The target was a metal-sensitive transcriptional repressor from Thermosporothrix.

Target sequence: MKEQERYEYLRRQIRKECKRIRQLLRDGVTPEHARTIRRCNQRIAQCVLQLDQCIGRDRTDDILARIYIRLGLVNVNVRSLTPSVIAEIHE

Starting nanobody, numbered sequentially along the chain: QVQLVESGGGLVQSGDSLRLSCTASGRISFGYKMGWYRQAPGKRRELVADIVPGGNINYADSVKGRFTISRDNTKDTVYLQMNSLKPEDTAVYYCNALHILTGENYWGKGTQVTVSS

Backbone model:
């Protein structure tokens, strides 16, 4: 079905972008890597909105959570990405 | 960008309950760890509770069993149910959204909770 092909395409694109983000995090965060991570995340967001139209928010949320869990992204330590969080806490 | 608005704070007596709400201007199910922090005057901001996109929850030891965090992704809202309140729970409570992939971090302006004896 055309809808099933679109679903599979969108899910594949989300996983691809998540894998790219995971590799960038493993390589160490530079300003260039941070910009690339944000662009990858924007592409994921676009796919998520389209997936909502195919299967609804609830099923989309489940798929996204499963991708994050399988790739080990759910409990990512963001200390290397968010020095501003540490700075704000020092108050 | 995500804007966060807290509500539900107030003045209550020891033993009372309050429910805080935090509504986000964006989809919080999309990669955000949502959390509640609190800060009493002259003290550091401390974690109260957080909830990750996959649903795992963490609580500070001082609130376990009394406070419950939950989220409603259809309303882009996170809640903090606070039961058995004590004077030491008095603080400004802040909602926090941290994107687990990008590290983007957003804070609300806070809501005051005051618990009298």
């Amino acid at each position: 079905m055309k809808e099933q092909e679109r679903y599979e395409y969108l899910r594949r694109q989300i996983r691809k972008e998540c894998k790219r983000i995971r590799q960038l995090l493993r390589d160490g965060v530079t300003p260039e890597h941070a910009r690339t991570i944000r662009r990858c995340n924007q592409r994921i967001a676009q796919c998520v909105l389209q997936l909502d139209q195919c299967i609804g928010r609830d099923r989309t949320d489940d798929i996204l959570a499963r991708i994050y869990i399988r790739l080990g992204l759910v409990n990512v330590n963001v200390r290397s990405l968010t020095p501003s969080v540490i700075a704000e806490i020092h108050e | 960008q995500v804007q966060l608005v807290e509500s539900g704070g107030g003045l209550v007596q020891s033993g009372d309950s309050l429910r805080l709400s935090c509504t986000a201007s964006g989809r919080i199910s999309f990669g955000y760890k949502m959390g509640w922090y609190r800060q009493a005057p002259g003290k550091r901001r401390e974690l109260v509770a957080d909830i990750v996109p996959g649903g795992n929850i963490n609580y500070a030891d001082s609130v376990k069993g009394r406070f419950t965090i939950s989220r409603d992704n259809t309303k882009d809202t996170v809640y903090l149910q606070m039961n058995s309140l004590k004077p030491e729970d008095t603080a400004v409570y802040y909602c926090n959204a941290l994107h687990i992939l990008t590290g983007e971090n957003y804070w609300g302006k806070g809501t005051q909770v005051t618990v009298s004896s």

All structures and outcomes described here are computed predictions, untested by experiment.

The first mutant was p.Phe30Leu/p.Ile100Val. In the binder's CDR1, Phe30 had rested on the target's helical Asn41, Ile44, Ala45 and Val48; in CDR3, Ile100 had met target Tyr68 and Val74. The mutant was predicted to gain affinity and became the current lead. The pose shifted, with Leu30 keeping Ala45 and Val48, and Val100 only grazing the target around Leu73 and Val74. Smaller side chains may have let the binder settle better, though neither substitution could be credited alone.

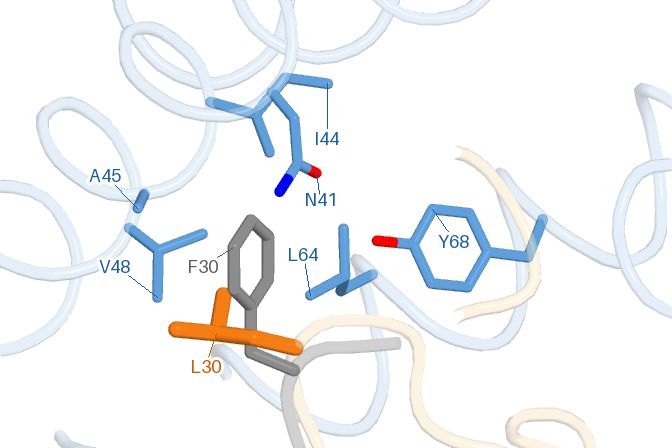
p.Phe30Leu near target Ala45 and Val48, with the old side chain gray, the new one orange and target residues blue. Here and below, any dashes link polar atoms that lie close in one sampled model; the text follows the consensus of the predictions, so the two can differ.

The substitution p.Gly31Pro replaced a CDR1 glycine that had brushed target Tyr68. With it, predicted binding weakened. Pro31 leaned on Tyr68 and binder Asn58 reached target Arg79, but binder Pro53 lost its own contact with Tyr68. The rigid ring may have constrained CDR1 while merely trading one contact for another.

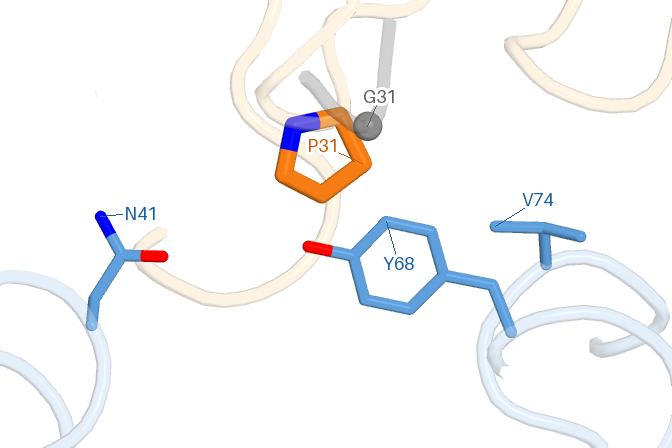
p.Gly31Pro near target Asn41, Tyr68 and Val74.

In p.Pro53Lys/p.Leu101Ala, the CDR2 proline had lain against target Tyr68 and the CDR3 leucine against target Ile21 and Leu73. This mutant looked like a far worse binder in the model, which could not place it reliably. Adding charge at one nonpolar contact and shrinking another could each have been costly.

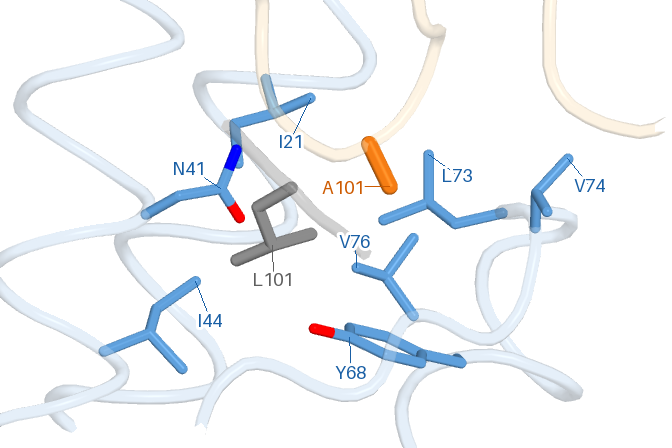
p.Leu101Ala near target Ile21, Tyr68 and Leu73.

The mutant p.Ser29Thr/p.Gly31Pro altered the CDR1 serine that was hydrogen-bonded to target Asp61, along with the glycine beside target Tyr68. The predicted advantage went to the current lead. Thr29 preserved the hydrogen bond, while Pro31 again met Tyr68 and binder Pro53 again lost it, making the proline substitution the likelier cause.

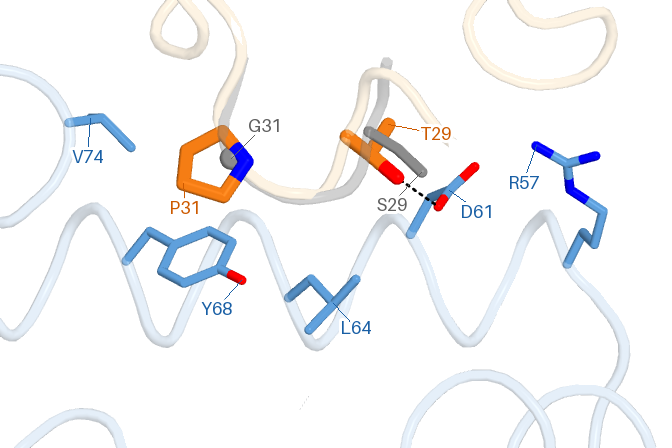
p.Ser29Thr/p.Gly31Pro near target Asp61 and Tyr68.

Both substitutions in p.Leu98Met/p.Val100Tyr fell in CDR3, where Leu98 had touched target Val78 and Val100 had skimmed the target around Leu73. The mutant was expected to lose affinity. Met98 found no lasting partner, and Tyr100 lay against target Val74. The ring apparently did not repay the lost leucine contact, or was itself too bulky.

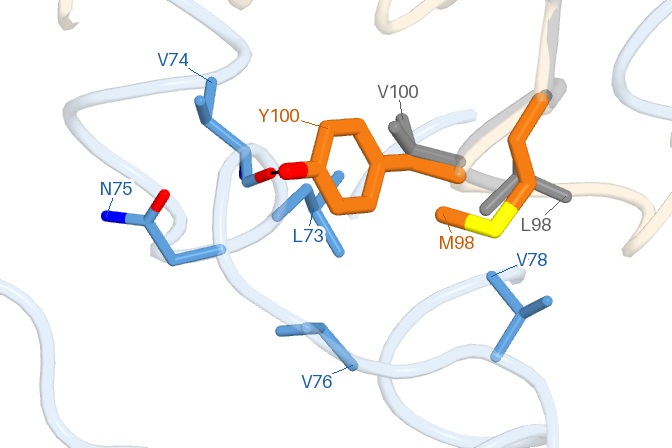
p.Leu98Met/p.Val100Tyr near target Val74 and Val78.

Next came p.Arg27Gln/p.Gly31Tyr. Besides the glycine next to target Tyr68, it replaced a CDR1 arginine that had formed salt bridges with target Asp52 and Asp61 and lain along Val48 and the like-charged Arg57. Predicted binding weakened sharply, and no dependable complex emerged. Neutral glutamine cannot form salt bridges, and tyrosine may also have crowded the loop.

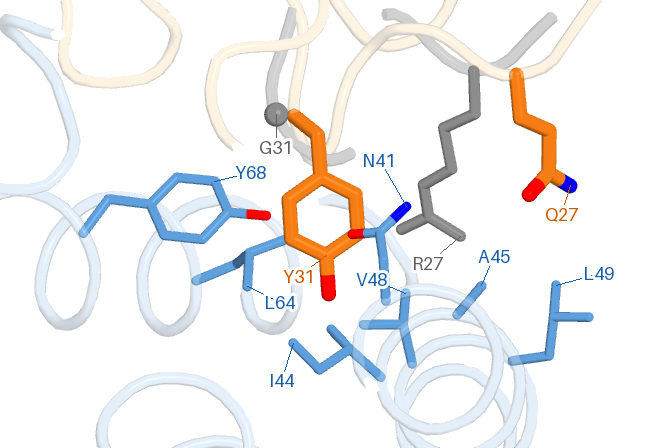
p.Arg27Gln/p.Gly31Tyr laid onto the earlier pose, near target Val48 and Tyr68.

The mutant p.Arg27Trp/p.Ser29Ile changed the same arginine and the serine that shared target Asp61 with it. It looked like a much poorer binder, with no well-defined predicted pose. Hydrophobic replacements would probably have left the target's acidic patch without suitable partners.

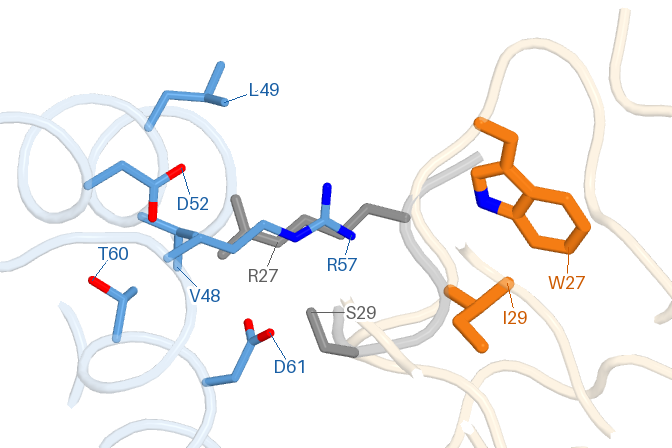
p.Arg27Trp/p.Ser29Ile laid onto the earlier pose, near target Asp52, Arg57 and Asp61.

In p.Leu30Gly/p.Leu98Val, one binder leucine had covered target Ala45 and Val48, the other target Val78. The prediction favored the current lead by a wide margin, and the mutant's position was unresolved. Glycine would have stripped nonpolar packing from the helix and loosened CDR1, although valine may have contributed too.

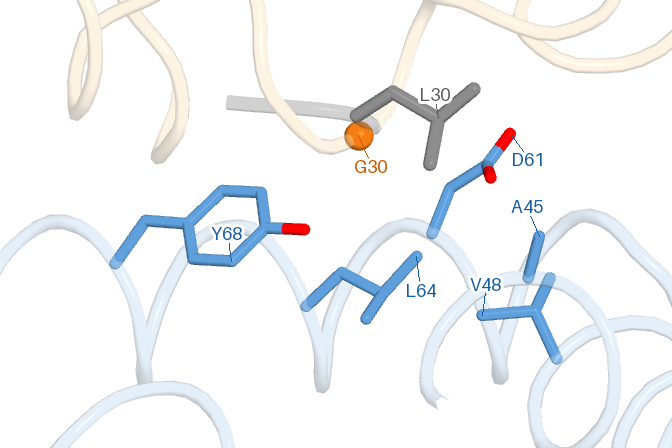
p.Leu30Gly near target Ala45, Val48 and Leu64.

The substitution p.Leu101Phe changed the CDR3 residue lying against target Ile21 and Leu73. The mutant was predicted to gain affinity and became the current lead. Phe101 kept both partners and added target Tyr68, although binder Thr102 lost target Asn41. The larger, flat ring probably filled this hydrophobic site more completely.

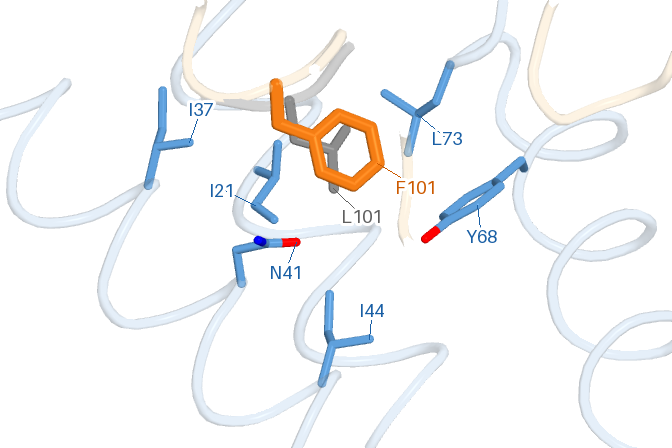
p.Leu101Phe near target Ile21, Tyr68 and Leu73.

Further along CDR3, p.Glu104Asp replaced a glutamate that had made no persistent contact with the target. With it, modelled binding improved, and the substitution was carried forward. Asp104 formed a salt bridge with the target's helical Arg38. Since the charge was unchanged, the shorter, less flexible side chain presumably positioned its carboxylate better.

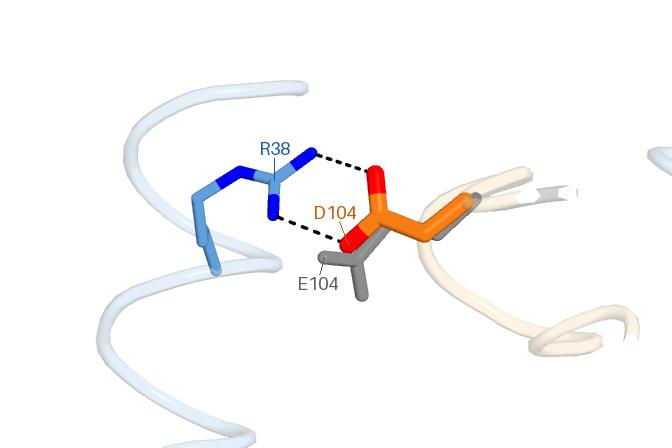
p.Glu104Asp near target Arg38.

The reversion p.Phe101Leu exchanged the ring that touched target Ile21, Tyr68 and Leu73. In the model it looked like a worse binder than the current lead. Leu101 held Ile21 and Leu73 but not Tyr68, supporting the inference that reaching the tyrosine mattered.

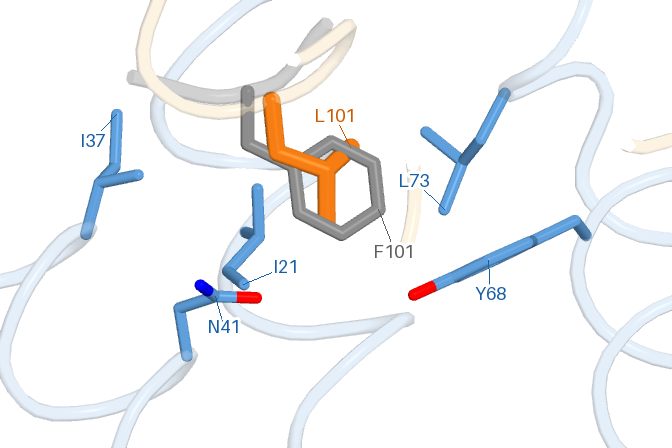
p.Phe101Leu near target Ile21, Tyr68 and Leu73.

In p.Leu30Phe/p.Val100Tyr, binder Leu30 had by now been touching target Ala45, Val48 and Leu64, while Val100 remained at the fringe. The predicted advantage lay heavily with the current lead. Phe30 sat instead on target Leu64, Ala65, Tyr68 and Val74, and Tyr100 met Val74 and hydrogen-bonded to its backbone. Binder Phe101 and Thr102 gained target Asn41, but Ser29 lost target Asp61 and Pro53 lost Tyr68. Together, the rings seemed to disrupt established contacts worth more than the new ones.

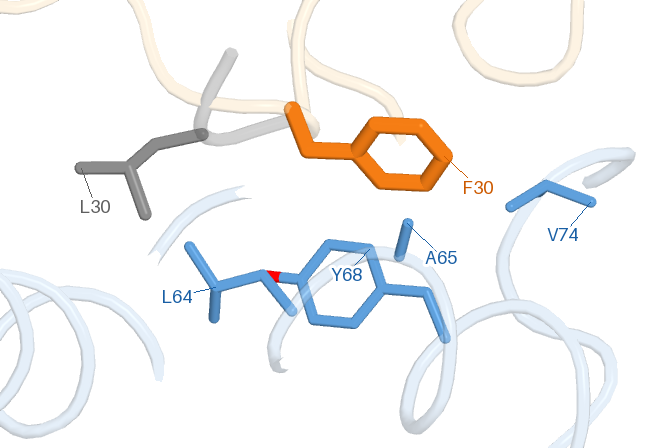
p.Leu30Phe near target Leu64, Ala65, Tyr68 and Val74, with the old binder laid onto the new pose.

The mutant p.Phe101Lys/p.Thr102Leu altered the ring in the target's hydrophobic site and the neighboring threonine, which had touched target Arg38. It was predicted to lose much of its affinity and could not be placed with confidence. Putting a charge beside target Ile21 and Leu73 was the likelier problem, though Leu102 was not examined separately.

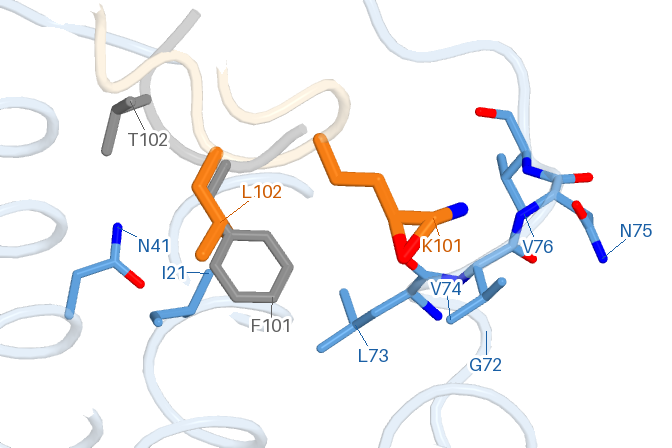
p.Phe101Lys/p.Thr102Leu near target Ile21, Asn41 and Leu73.

Within CDR3, p.Leu98Tyr/p.Gly103Phe replaced a leucine that no longer held a steady contact and a glycine that had grazed target Ile86. Computed binding improved, making this mutant the current lead. Tyr98 had no regular partner, whereas Phe103 lay on target Leu25 and Leu81, and binder Phe101 and Thr102 gained target Asn41. Added hydrophobic packing was one possible explanation, but the substitutions had arrived together.

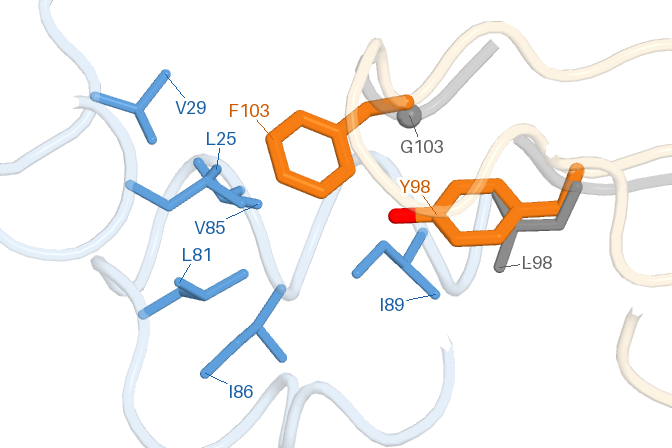
p.Leu98Tyr/p.Gly103Phe near target Leu25, Leu81 and Ile86.

Back in CDR1, p.Arg27Gln/p.Ser29Pro changed the arginine paired with target Asp52 and Asp61 and the serine bonded to Asp61. It looked like a far weaker binder in the prediction, which gave no trustworthy pose. Losing both charge and hydroxyl probably undid this polar anchor. Every substitution of Arg27 had fared this way, although each had a companion.

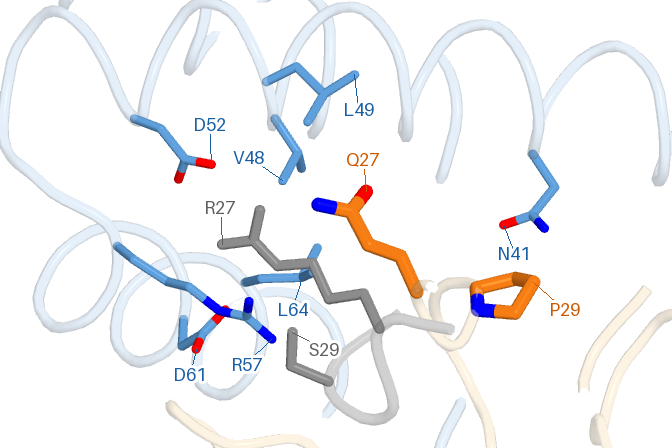
p.Arg27Gln/p.Ser29Pro laid onto the earlier pose, near target Asp52, Arg57 and Asp61.

The substitution p.Phe103Ala removed the ring resting on target Leu25 and Leu81. Predicted binding was roughly tied, and the current lead was retained. Ala103 made no lasting contact, the pose shifted, and binder Phe101 and Thr102 lost target Asn41. The ring thus appeared dispensable. The earlier gain might have come from Tyr98 or from replacing glycine; the contacts did not explain it.

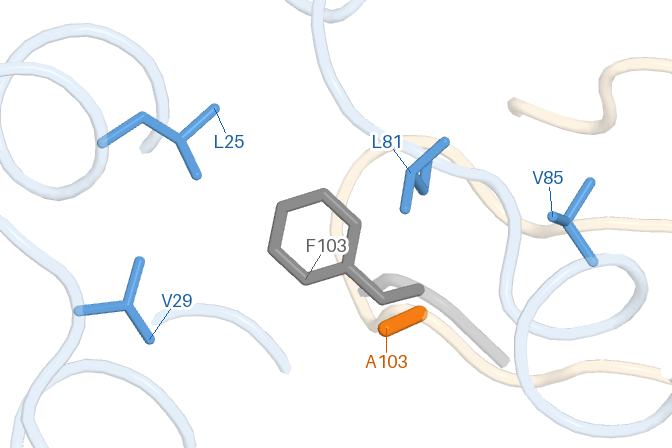
p.Phe103Ala near target Leu25 and Leu81.

The substitution p.Phe101Val shortened the binder residue that now touched target Ile21, Asn41, Tyr68 and Leu73. A large loss of affinity was predicted. Val101 kept Ile21 and Leu73 and picked up target Leu25 and Ile37, but gave up Asn41 and Tyr68. Like leucine in the reversion, it apparently could not span the site as the ring did.

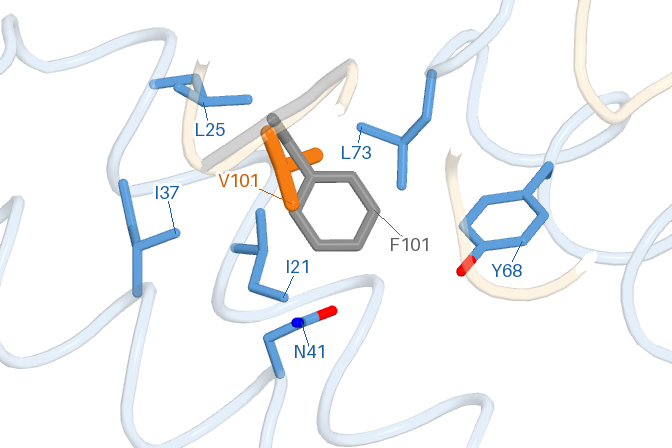
p.Phe101Val near target Ile21, Leu25, Ile37, Tyr68 and Leu73.

The best design overall was p.Phe30Leu/p.Leu98Tyr/p.Ile100Val/p.Leu101Phe/p.Gly103Phe/p.Glu104Asp. It was predicted to bind far better than the starting nanobody, with a confidently modelled interface.

Final sequence: QVQLVESGGGLVQSGDSLRLSCTASGRISLGYKMGWYRQAPGKRRELVADIVPGGNINYADSVKGRFTISRDNTKDTVYLQMNSLKPEDTAVYYCNAYHVFTFDNYWGKGTQVTVSS

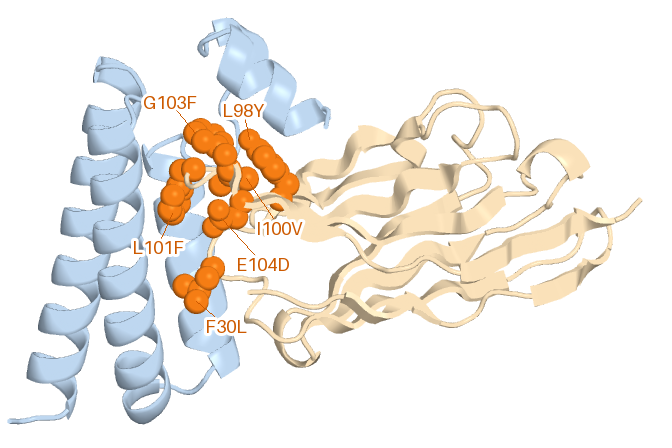
The final complex, with the target pale blue, the binder pale orange and side chains differing from the start as orange spheres.

For this target, the predictions favored nonpolar packing flanked by charge pairs. The clearest preferences were an aromatic ring at binder position 101, spanning target Ile21, Tyr68 and Leu73, and a short acidic side chain at 104, facing target Arg38. In CDR1, they favored keeping Arg27 against target Asp52 and Asp61, a small hydroxyl side chain at 29 for Asp61, and a medium aliphatic one at 30 for target Ala45, Val48 and Leu64. Binder Gly31, hydrogen-bonded through its backbone, and Pro53 both engaged target Tyr68. Binder Thr102 touched target Arg38 and Asn41, while framework Asn73 and Asp76, never varied, held target Arg57. Position 103 accepted a large or a small nonpolar residue.

The predictions argued against proline at binder position 31 and smaller side chains at 101. On the less direct evidence of paired substitutions, they also disfavored losing Arg27, placing lysine at 53 or 101, using glycine or phenylalanine at 30, and putting tyrosine at 100.